# An antibody Fv against a cupredoxin-like protein from Rugamonas

The target is an EfeO-type cupredoxin-like domain-containing protein from Rugamonas, and the sequence used may represent just one domain.

Target sequence: MKKRLLLLLIVCAFVACSRSSSDGVTFIVKNVSTEPLRSMVVHVTGNSYAIGDIEAGASKSVVLHPTSDSHVELAFTDHPRLKVDCYLEYGYGGTLATEITVDRVVAVKDSTIRR

Starting Fv, with heavy-chain and light-chain variable domains: VH: QVQLQESGPGLVKPSETLSLTCTVSGGSINSEAYEWGWIRQPPGKGLEWIGSIVTNGDADYNPSLKSRVTISVDTSKNQFSLKMNSMTAADTAVYYCARAKEEPLPDGVVELHASFQYWGQGTLVTVSS VL: QSALTQPPSVSGAPGQRVAISCTGSSASINDKSEVHWYQQLPRTAPKLLIYGNDKRASGVPDRFSGSQSGTSASLVITGLQPEDEADYFCQSWDDSDEYPVFGTGTKVTVL

A model of the two together, with the target as the first chain:
């Protein structure tokens, strides 16, 4: 907030603060299993994100910028990909929070919003 | 800097399996969250993506080739490999291994672009007909 | 469609400007797309030239520039040099089939 107020007095930062394109979808993955998830990669249309290991009970987050309407898939060591049962529409922002085990997505909280 | 080198046979008979290996030097496959790809180019023609693999073993393939292609990684040898079954004359090409361009993000996250920054020198594979 | 469409060849004299078009469908090039460009000198591997529509790879002179609008992208070379004689390929992500697709290639000839 304070940095944005300061940047609003600068011409380029002023323009940047008025644009919704600075927001992707914040994606949160919580490991609710008893074992670590190794070398997690989050796949969306057009882009992938290597987010590293997620220890048991831990969470990681990443801002996703799909290039079109997209599913979210989670790839990690020694397990089939998990597909998040949520469809990211192009141009949406907000938050998508998930809880996963090694074998399935157990909860999804979709707080994504049209921008 | 990271260097890649293809190795494997230059001549394959029709219907046989191509097996190529890419050896990575100047960096470690195991310690980095990178994406590694295979791209081919028929002589005098354009580029075709074959497939890519991340060090965790997760692979994606060109839909037109998927039924006969396998890409694998061997972190202990710092290598990744391509196997392509049922070779035909149409598969004659220079085969390149490559590493995807990456962008570091906050908190140790790495964005993996679908673009290729480091390339091997290429190896010509001829399928005799 | 599988390949992005490029003109087979373009030419220019040293010092001139040449432009290479790269045309796809809305699935392969749109306003969120990140189009990449490769230079391939004779008998060498491709070299990443432009990534993310308009960003120059390390060591690429600023006479190379890229842009994207609608279902098309463009690579522009100003101040054309003899060493720019090469094949140039665009690449984008195909949203429908979810894979990287290359352009048909353009040979740049320096006269």

The target's site includes the strand running from Asn47 to Gly52, a neighboring strand bearing Val41 and His43, and loops carrying Ser39, Thr45, Gly46, Thr67, Ser68, Arg81 and Tyr90. Residues are numbered sequentially along each chain, not by an antibody convention.

All structures and binding changes here are computed, and none is measured. Each trial is compared with the working design, the best one so far.

## Trial 1: heavy-chain G108N and L112Y, light-chain D95G

With G108N, L112Y and D95G, predicted affinity is far lower. In the working design, heavy-chain Leu112 in CDR-H3 rests against target Ser48 and shares a backbone hydrogen bond with it, while Gly108 grazes target Ala50. Light-chain Asp95 in CDR-L3 lies against target Thr45 and Ser68 and hydrogen-bonds to Thr67.

Tyrosine may crowd the strand, and glycine gives up Asp95's carboxylate, but the variant has no reliable pose in which to check either idea.

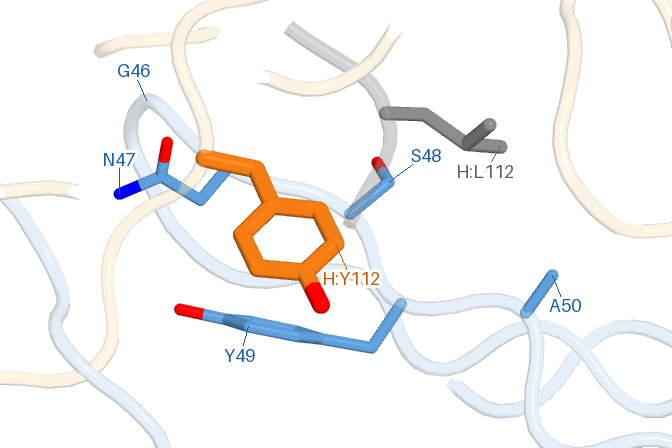
Heavy-chain L112Y is overlaid on the earlier pose near target Gly46 to Ala50, with the old side chain gray, the new one orange and target residues blue. Only one of the repeated predictions is pictured each time, with dashes for its possible hydrogen bonds; a bond that most other predictions lack is treated as absent in the text.

## Trial 2: heavy-chain E111M, light-chain D95H

The E111M and D95H variant is expected to be a much weaker binder. Heavy-chain Glu111 in CDR-H3 lies against target Tyr49, and light-chain Asp95 bonds to target Thr67. Both mutations remove a negative charge, and histidine puts a ring among small polar neighbors. The new contacts cannot be placed with confidence.

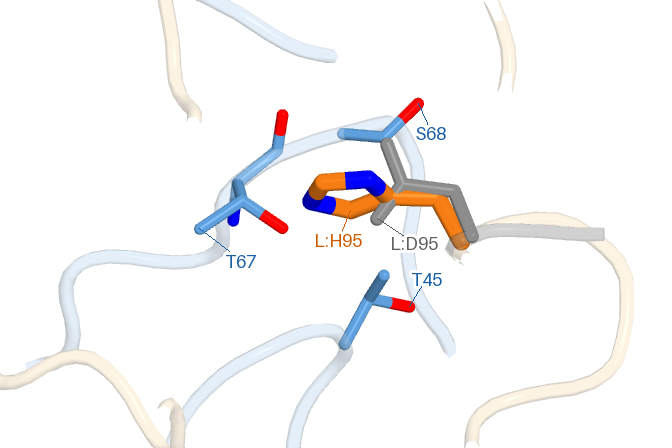
Light-chain D95H is overlaid on the earlier pose beside target Thr45, Thr67 and Ser68.

## Trial 3: heavy-chain A33V and L112G, light-chain E98T

A33V, L112G and E98T together fall far behind in the prediction. Heavy-chain Ala33 in CDR-H1 only brushes target Ala50, as light-chain Glu98 does target Thr45. Heavy-chain Leu112 has more to lose, since glycine removes its packing against target Ser48 and loosens a hydrogen-bonded backbone. That makes L112G a plausible cause, though no dependable complex emerges.

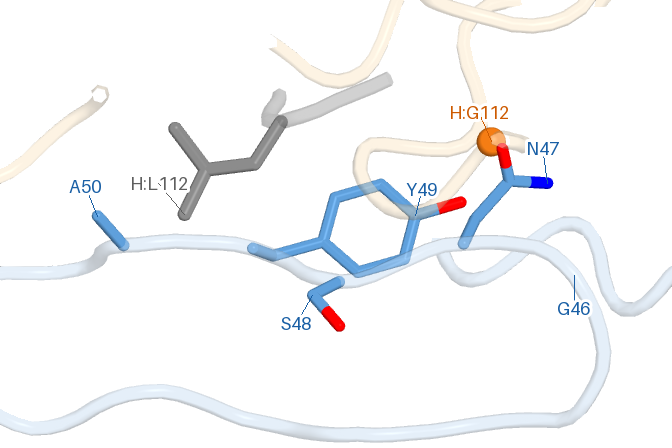
Heavy-chain L112G is overlaid on the earlier pose along target Gly46 to Ala50.

## Trial 4: heavy-chain D60E and V110P

The calculation strongly disfavors D60E with V110P. Heavy-chain Asp60 in CDR-H2 forms a salt bridge with target Arg81, and glutamate keeps the charge at a longer reach. Heavy-chain Val110 pairs its backbone with that of target Ala50. Proline lacks an amide hydrogen and restricts the backbone, so it may disrupt this pairing, but the variant's placement is uncertain.

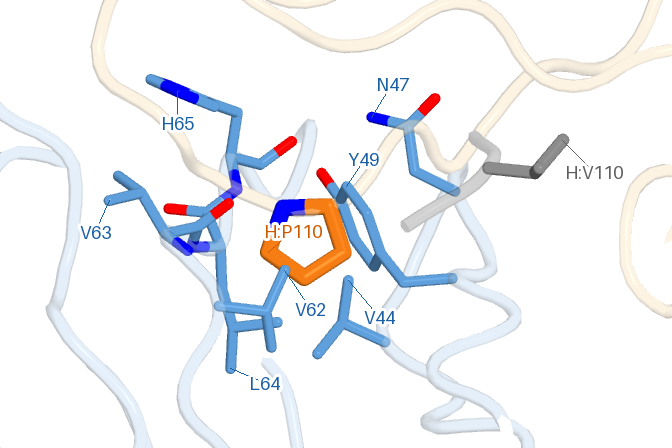
Heavy-chain V110P is overlaid on the earlier pose near target Asn47, Tyr49 and Val62.

## Trial 5: heavy-chain D58S, V110F and L112Y

Predicted affinity drops sharply with D58S, V110F and L112Y. Heavy-chain Asp58 in CDR-H2 hydrogen-bonds to target His43, touches Ala75 and forms a salt bridge with Arg81. Serine is shorter and cannot supply that charge. The other mutations put aromatic rings on the CDR-H3 residues that pair with the target strand. Without a credible pose, lost charge and added bulk remain competing explanations.

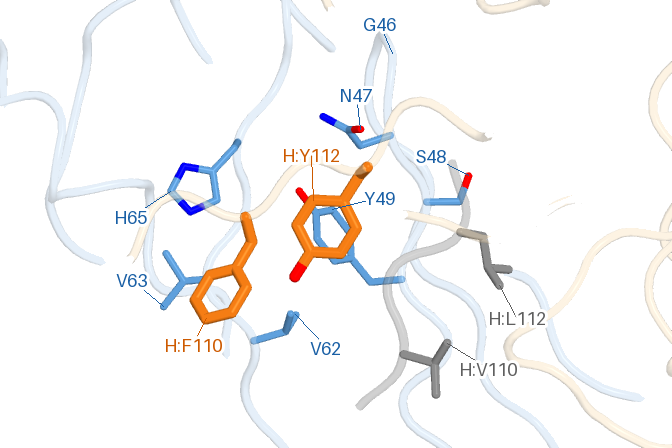
Heavy-chain L112Y and V110F are overlaid on the earlier pose near target Ser48, Tyr49 and Val62.

## Trial 6: heavy-chain L105V, G108A and V109G

Combining L105V, G108A and V109G is expected to weaken binding greatly. Heavy-chain Leu105 covers target Tyr49, and Val109 meets target Ile51. Shrinking both probably sacrifices hydrophobic contact, while alanine may restrict the loop at Gly108. The model finds no convincing arrangement for this variant.

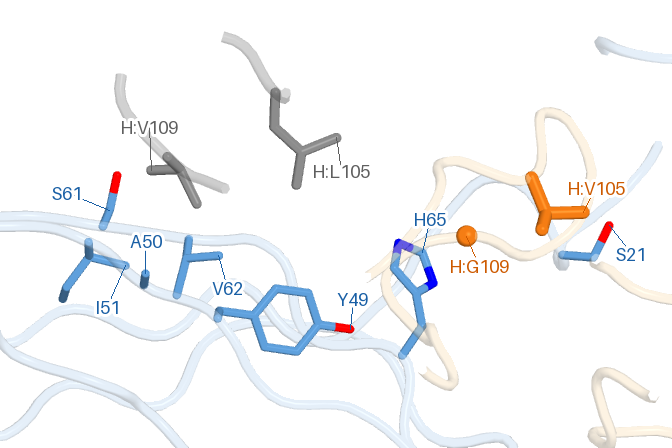
Heavy-chain V109G and L105V are overlaid on the earlier pose near target Tyr49, Ala50 and Ile51.

## Trial 7: heavy-chain N56L and D60A

N56L plus D60A comes out far behind in the prediction. In CDR-H2, heavy-chain Asn56 hydrogen-bonds to the backbone of target Ser39, and Asp60 pairs with target Arg81. Nonpolar side chains can reproduce neither interaction, which may be why the Fv no longer settles into a clear position.

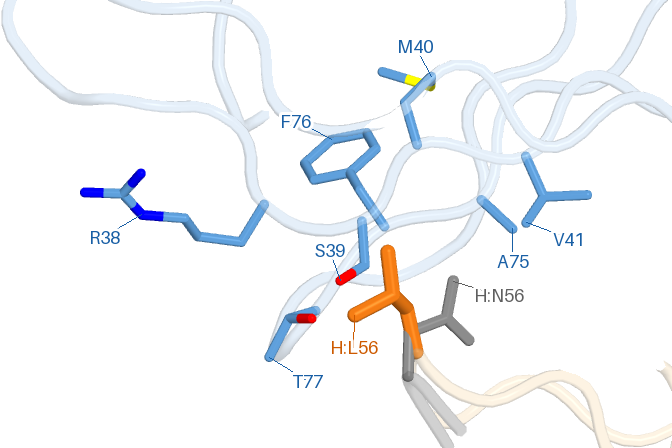
Heavy-chain N56L is overlaid on the earlier pose near target Ser39, Val41 and Phe76.

## Trial 8: heavy-chain E111M, light-chain K32G

Pairing E111M with K32G gives a much lower predicted affinity. Heavy-chain Glu111 sits against target Tyr49, and light-chain Lys32 in CDR-L1 against target Thr67 and Tyr90. Methionine keeps length but loses charge, while glycine removes the side chain. The pose is unresolved, and E111M, now in a second losing variant, has not been tested alone.

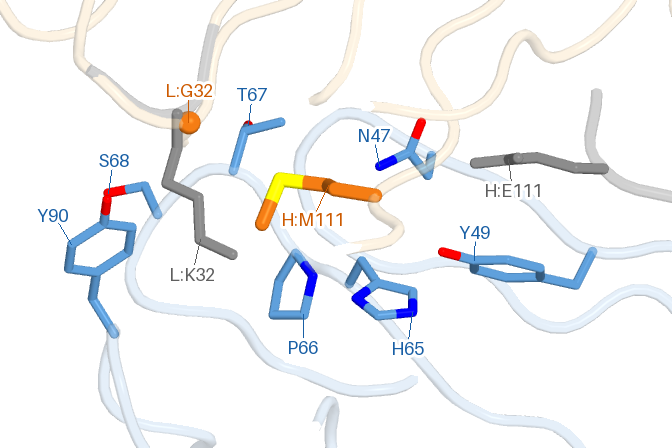
Heavy-chain E111M and light-chain K32G are overlaid on the earlier pose near target Tyr49, Thr67 and Tyr90.

## Trial 9: heavy-chain D60N, light-chain E34P

D60N with E34P is heavily disfavored by the calculation. Asparagine preserves the shape of heavy-chain Asp60 but not its charge pairing with target Arg81. Light-chain Glu34 only skims target Asn47, although proline could distort CDR-L1. Either change might account for the lack of a trustworthy pose.

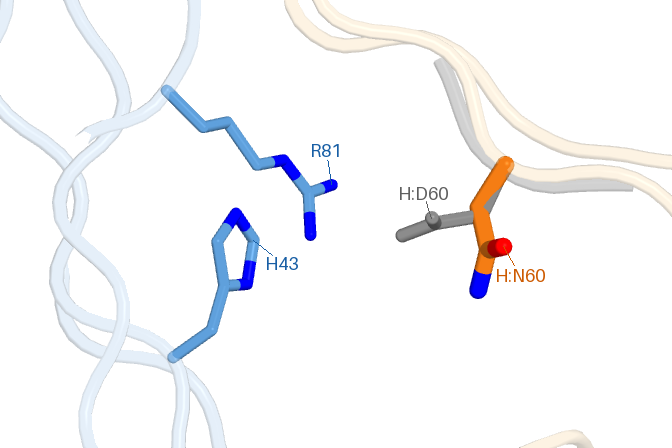
Heavy-chain D60N is overlaid on the earlier pose beside target His43 and Arg81.

## Trial 10: light-chain N30F and D31I

The N30F and D31I variant is expected to bind far more weakly. In CDR-L1, light-chain Asn30 has a marginal contact with target Thr67, and Asp31 hydrogen-bonds to target Tyr90. Two greasy side chains may suit this polar edge poorly, but their contacts cannot be established.

The starting Fv remains the working design.

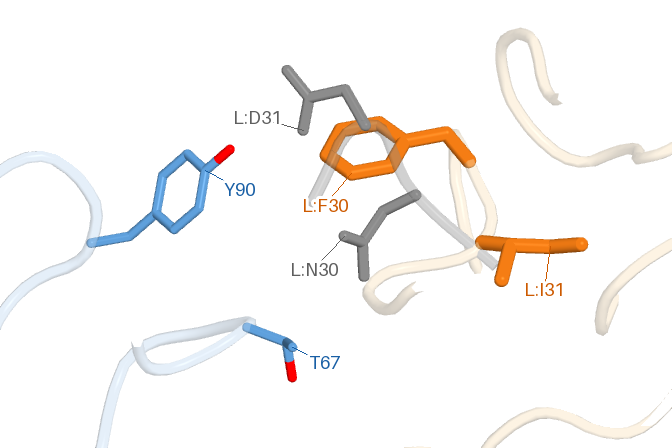
Light-chain D31I and N30F are overlaid on the earlier pose beside target Thr67 and Tyr90.

## Trial 11: heavy-chain A33I and P106E, light-chain N30H

With A33I, P106E and N30H, predicted affinity is far higher. Where heavy-chain Ala33 only brushed target Ala50, isoleucine packs against both Ala50 and Ser39. Light-chain His30 makes a fuller contact with target Thr67 than asparagine did, and unlike phenylalanine it stays polar. Heavy-chain position 106 has no lasting target contact before or after.

Filling spare room at lightly engaged positions probably helps, although no single mutation can be credited. The similar A33V in trial 3 may have been masked by its companions. All three mutations enter the working design.

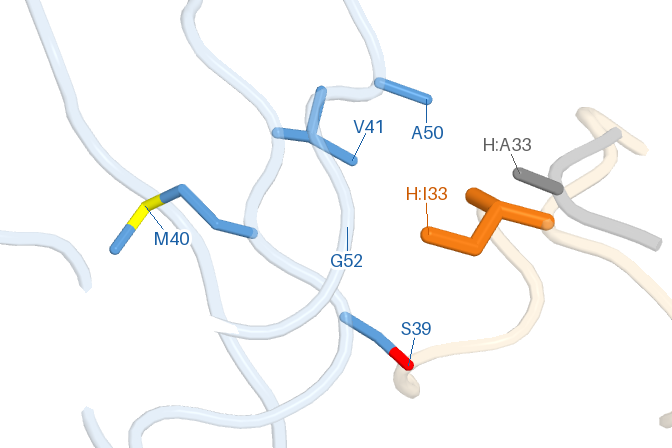
Heavy-chain A33I is shown beside target Ser39, Val41 and Ala50.

## Trial 12: heavy-chain L112T, light-chain W93S

L112T and W93S leave the variant far behind the new working design in the prediction. Heavy-chain Leu112 now rests on both Ser48 and Ala50 of the target, and light-chain Trp93 in CDR-L3 covers target Thr45 and Gly46. Smaller, polar replacements would likely leave these surfaces uncovered, though the resulting pose is too uncertain to tell.

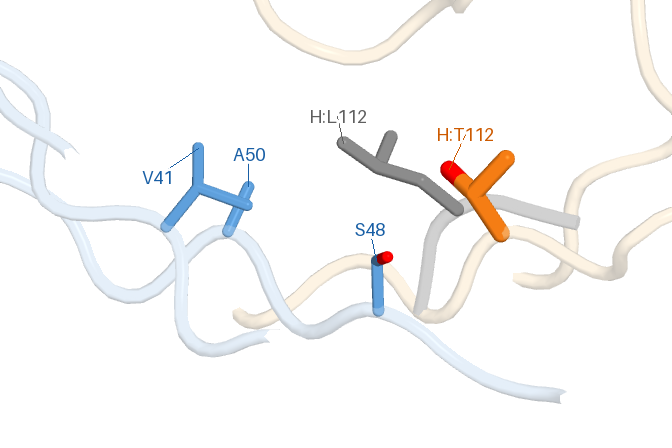
Heavy-chain L112T is shown near target Val41, Ser48 and Ala50.

## Trial 13: heavy-chain N56D, light-chain W93Y

The calculation weighs heavily against N56D with W93Y. Heavy-chain Asn56 bonds to the backbone of target Ser39 and here also touches Phe76. If that bond needs the side-chain amide as a donor, aspartate would fail as leucine would. Tyrosine offers target Thr45 and Gly46 a smaller ring system than light-chain Trp93. No well-defined complex is available to separate these effects.

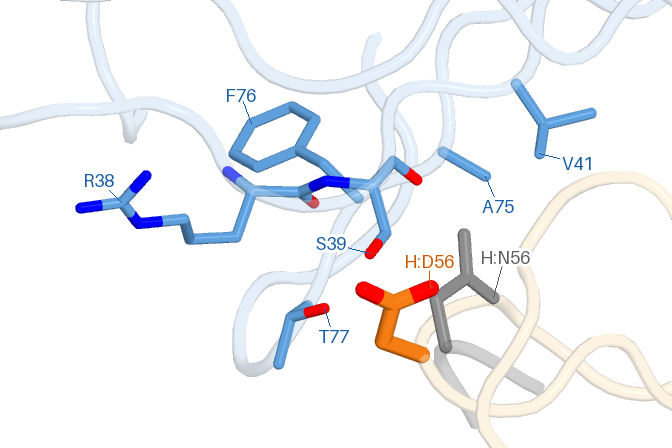
Heavy-chain N56D is overlaid on the earlier pose near target Arg38, Ser39 and Phe76.

## Trial 14: light-chain D31P and K32G

D31P with K32G is expected to make a stronger binder. In the working design, light-chain Asp31 has already lost its hydrogen bond and merely grazes target Tyr90, as proline does after it. Lys32 lies against Tyr90, whereas glycine only brushes that residue and target Thr67.

These contacts do not explain the gain, though a proline-glycine pair may favor a useful turn in CDR-L1. The tolerance of K32G here casts suspicion on E111M in trial 8, albeit in a different background. Both mutations are kept.

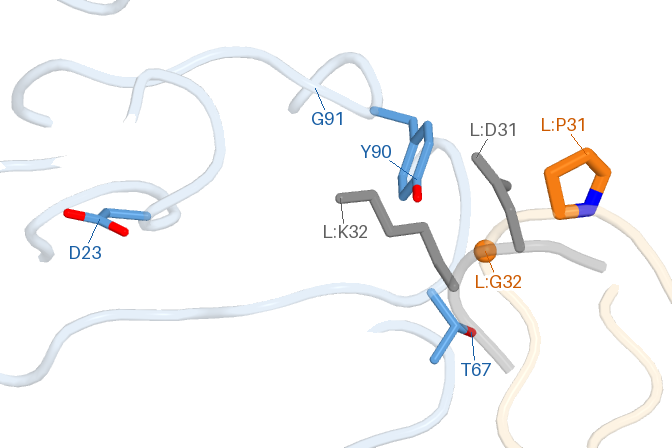
Light-chain K32G and D31P are shown near target Thr67 and Tyr90.

## The final design

The best design overall carries heavy-chain A33I and P106E and light-chain N30H, D31P and K32G. Its predicted affinity is far higher than that of the start, and its interface is modelled with confidence. Light-chain contacts have shifted: His30 now rests on target Ser68, Asp95 hydrogen-bonds to that serine, and Glu34 lies against target Thr67.

Final sequence: VH: QVQLQESGPGLVKPSETLSLTCTVSGGSINSEIYEWGWIRQPPGKGLEWIGSIVTNGDADYNPSLKSRVTISVDTSKNQFSLKMNSMTAADTAVYYCARAKEEPLEDGVVELHASFQYWGQGTLVTVSS VL: QSALTQPPSVSGAPGQRVAISCTGSSASIHPGSEVHWYQQLPRTAPKLLIYGNDKRASGVPDRFSGSQSGTSASLVITGLQPEDEADYFCQSWDDSDEYPVFGTGTKVTVL

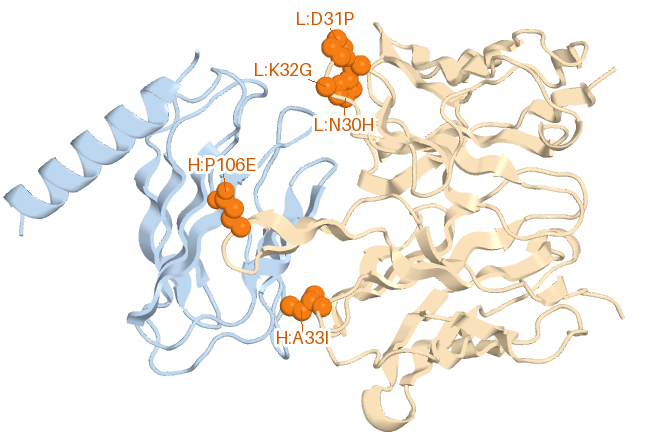
The whole final complex is shown with the target pale blue, the binder pale orange and side chains that differ from the start as orange spheres.

## What this target wants from a binder

Because mutations always came in groups, these preferences are inferred. The predictions favor a CDR-H3 that pairs with the target strand, with the backbones of heavy-chain Val110 and Leu112 bonded to target Ala50 and Ser48. They favor keeping heavy-chain Leu105 and Glu111 on target Tyr49, and Val109 on Ile51. Leucine appears to fit heavy-chain position 112, where variants with larger or smaller residues all lose.

In CDR-H2, the predictions favor aspartates at 58 and 60 facing target Arg81, and asparagine at 56 for the backbone of target Ser39. On the light chain, they favor the broad ring of Trp93 over target Gly46 and the carboxylate of Asp95 near Thr67 and Ser68.

The room for predicted gains appears to lie around this core, with isoleucine at heavy-chain 33 and histidine, proline and glycine at light-chain 30 to 32. The calculations argue against neutralizing the CDR-H2 acids, trimming hydrophobic contacts, or putting proline or aromatic rings into the paired stretch of CDR-H3.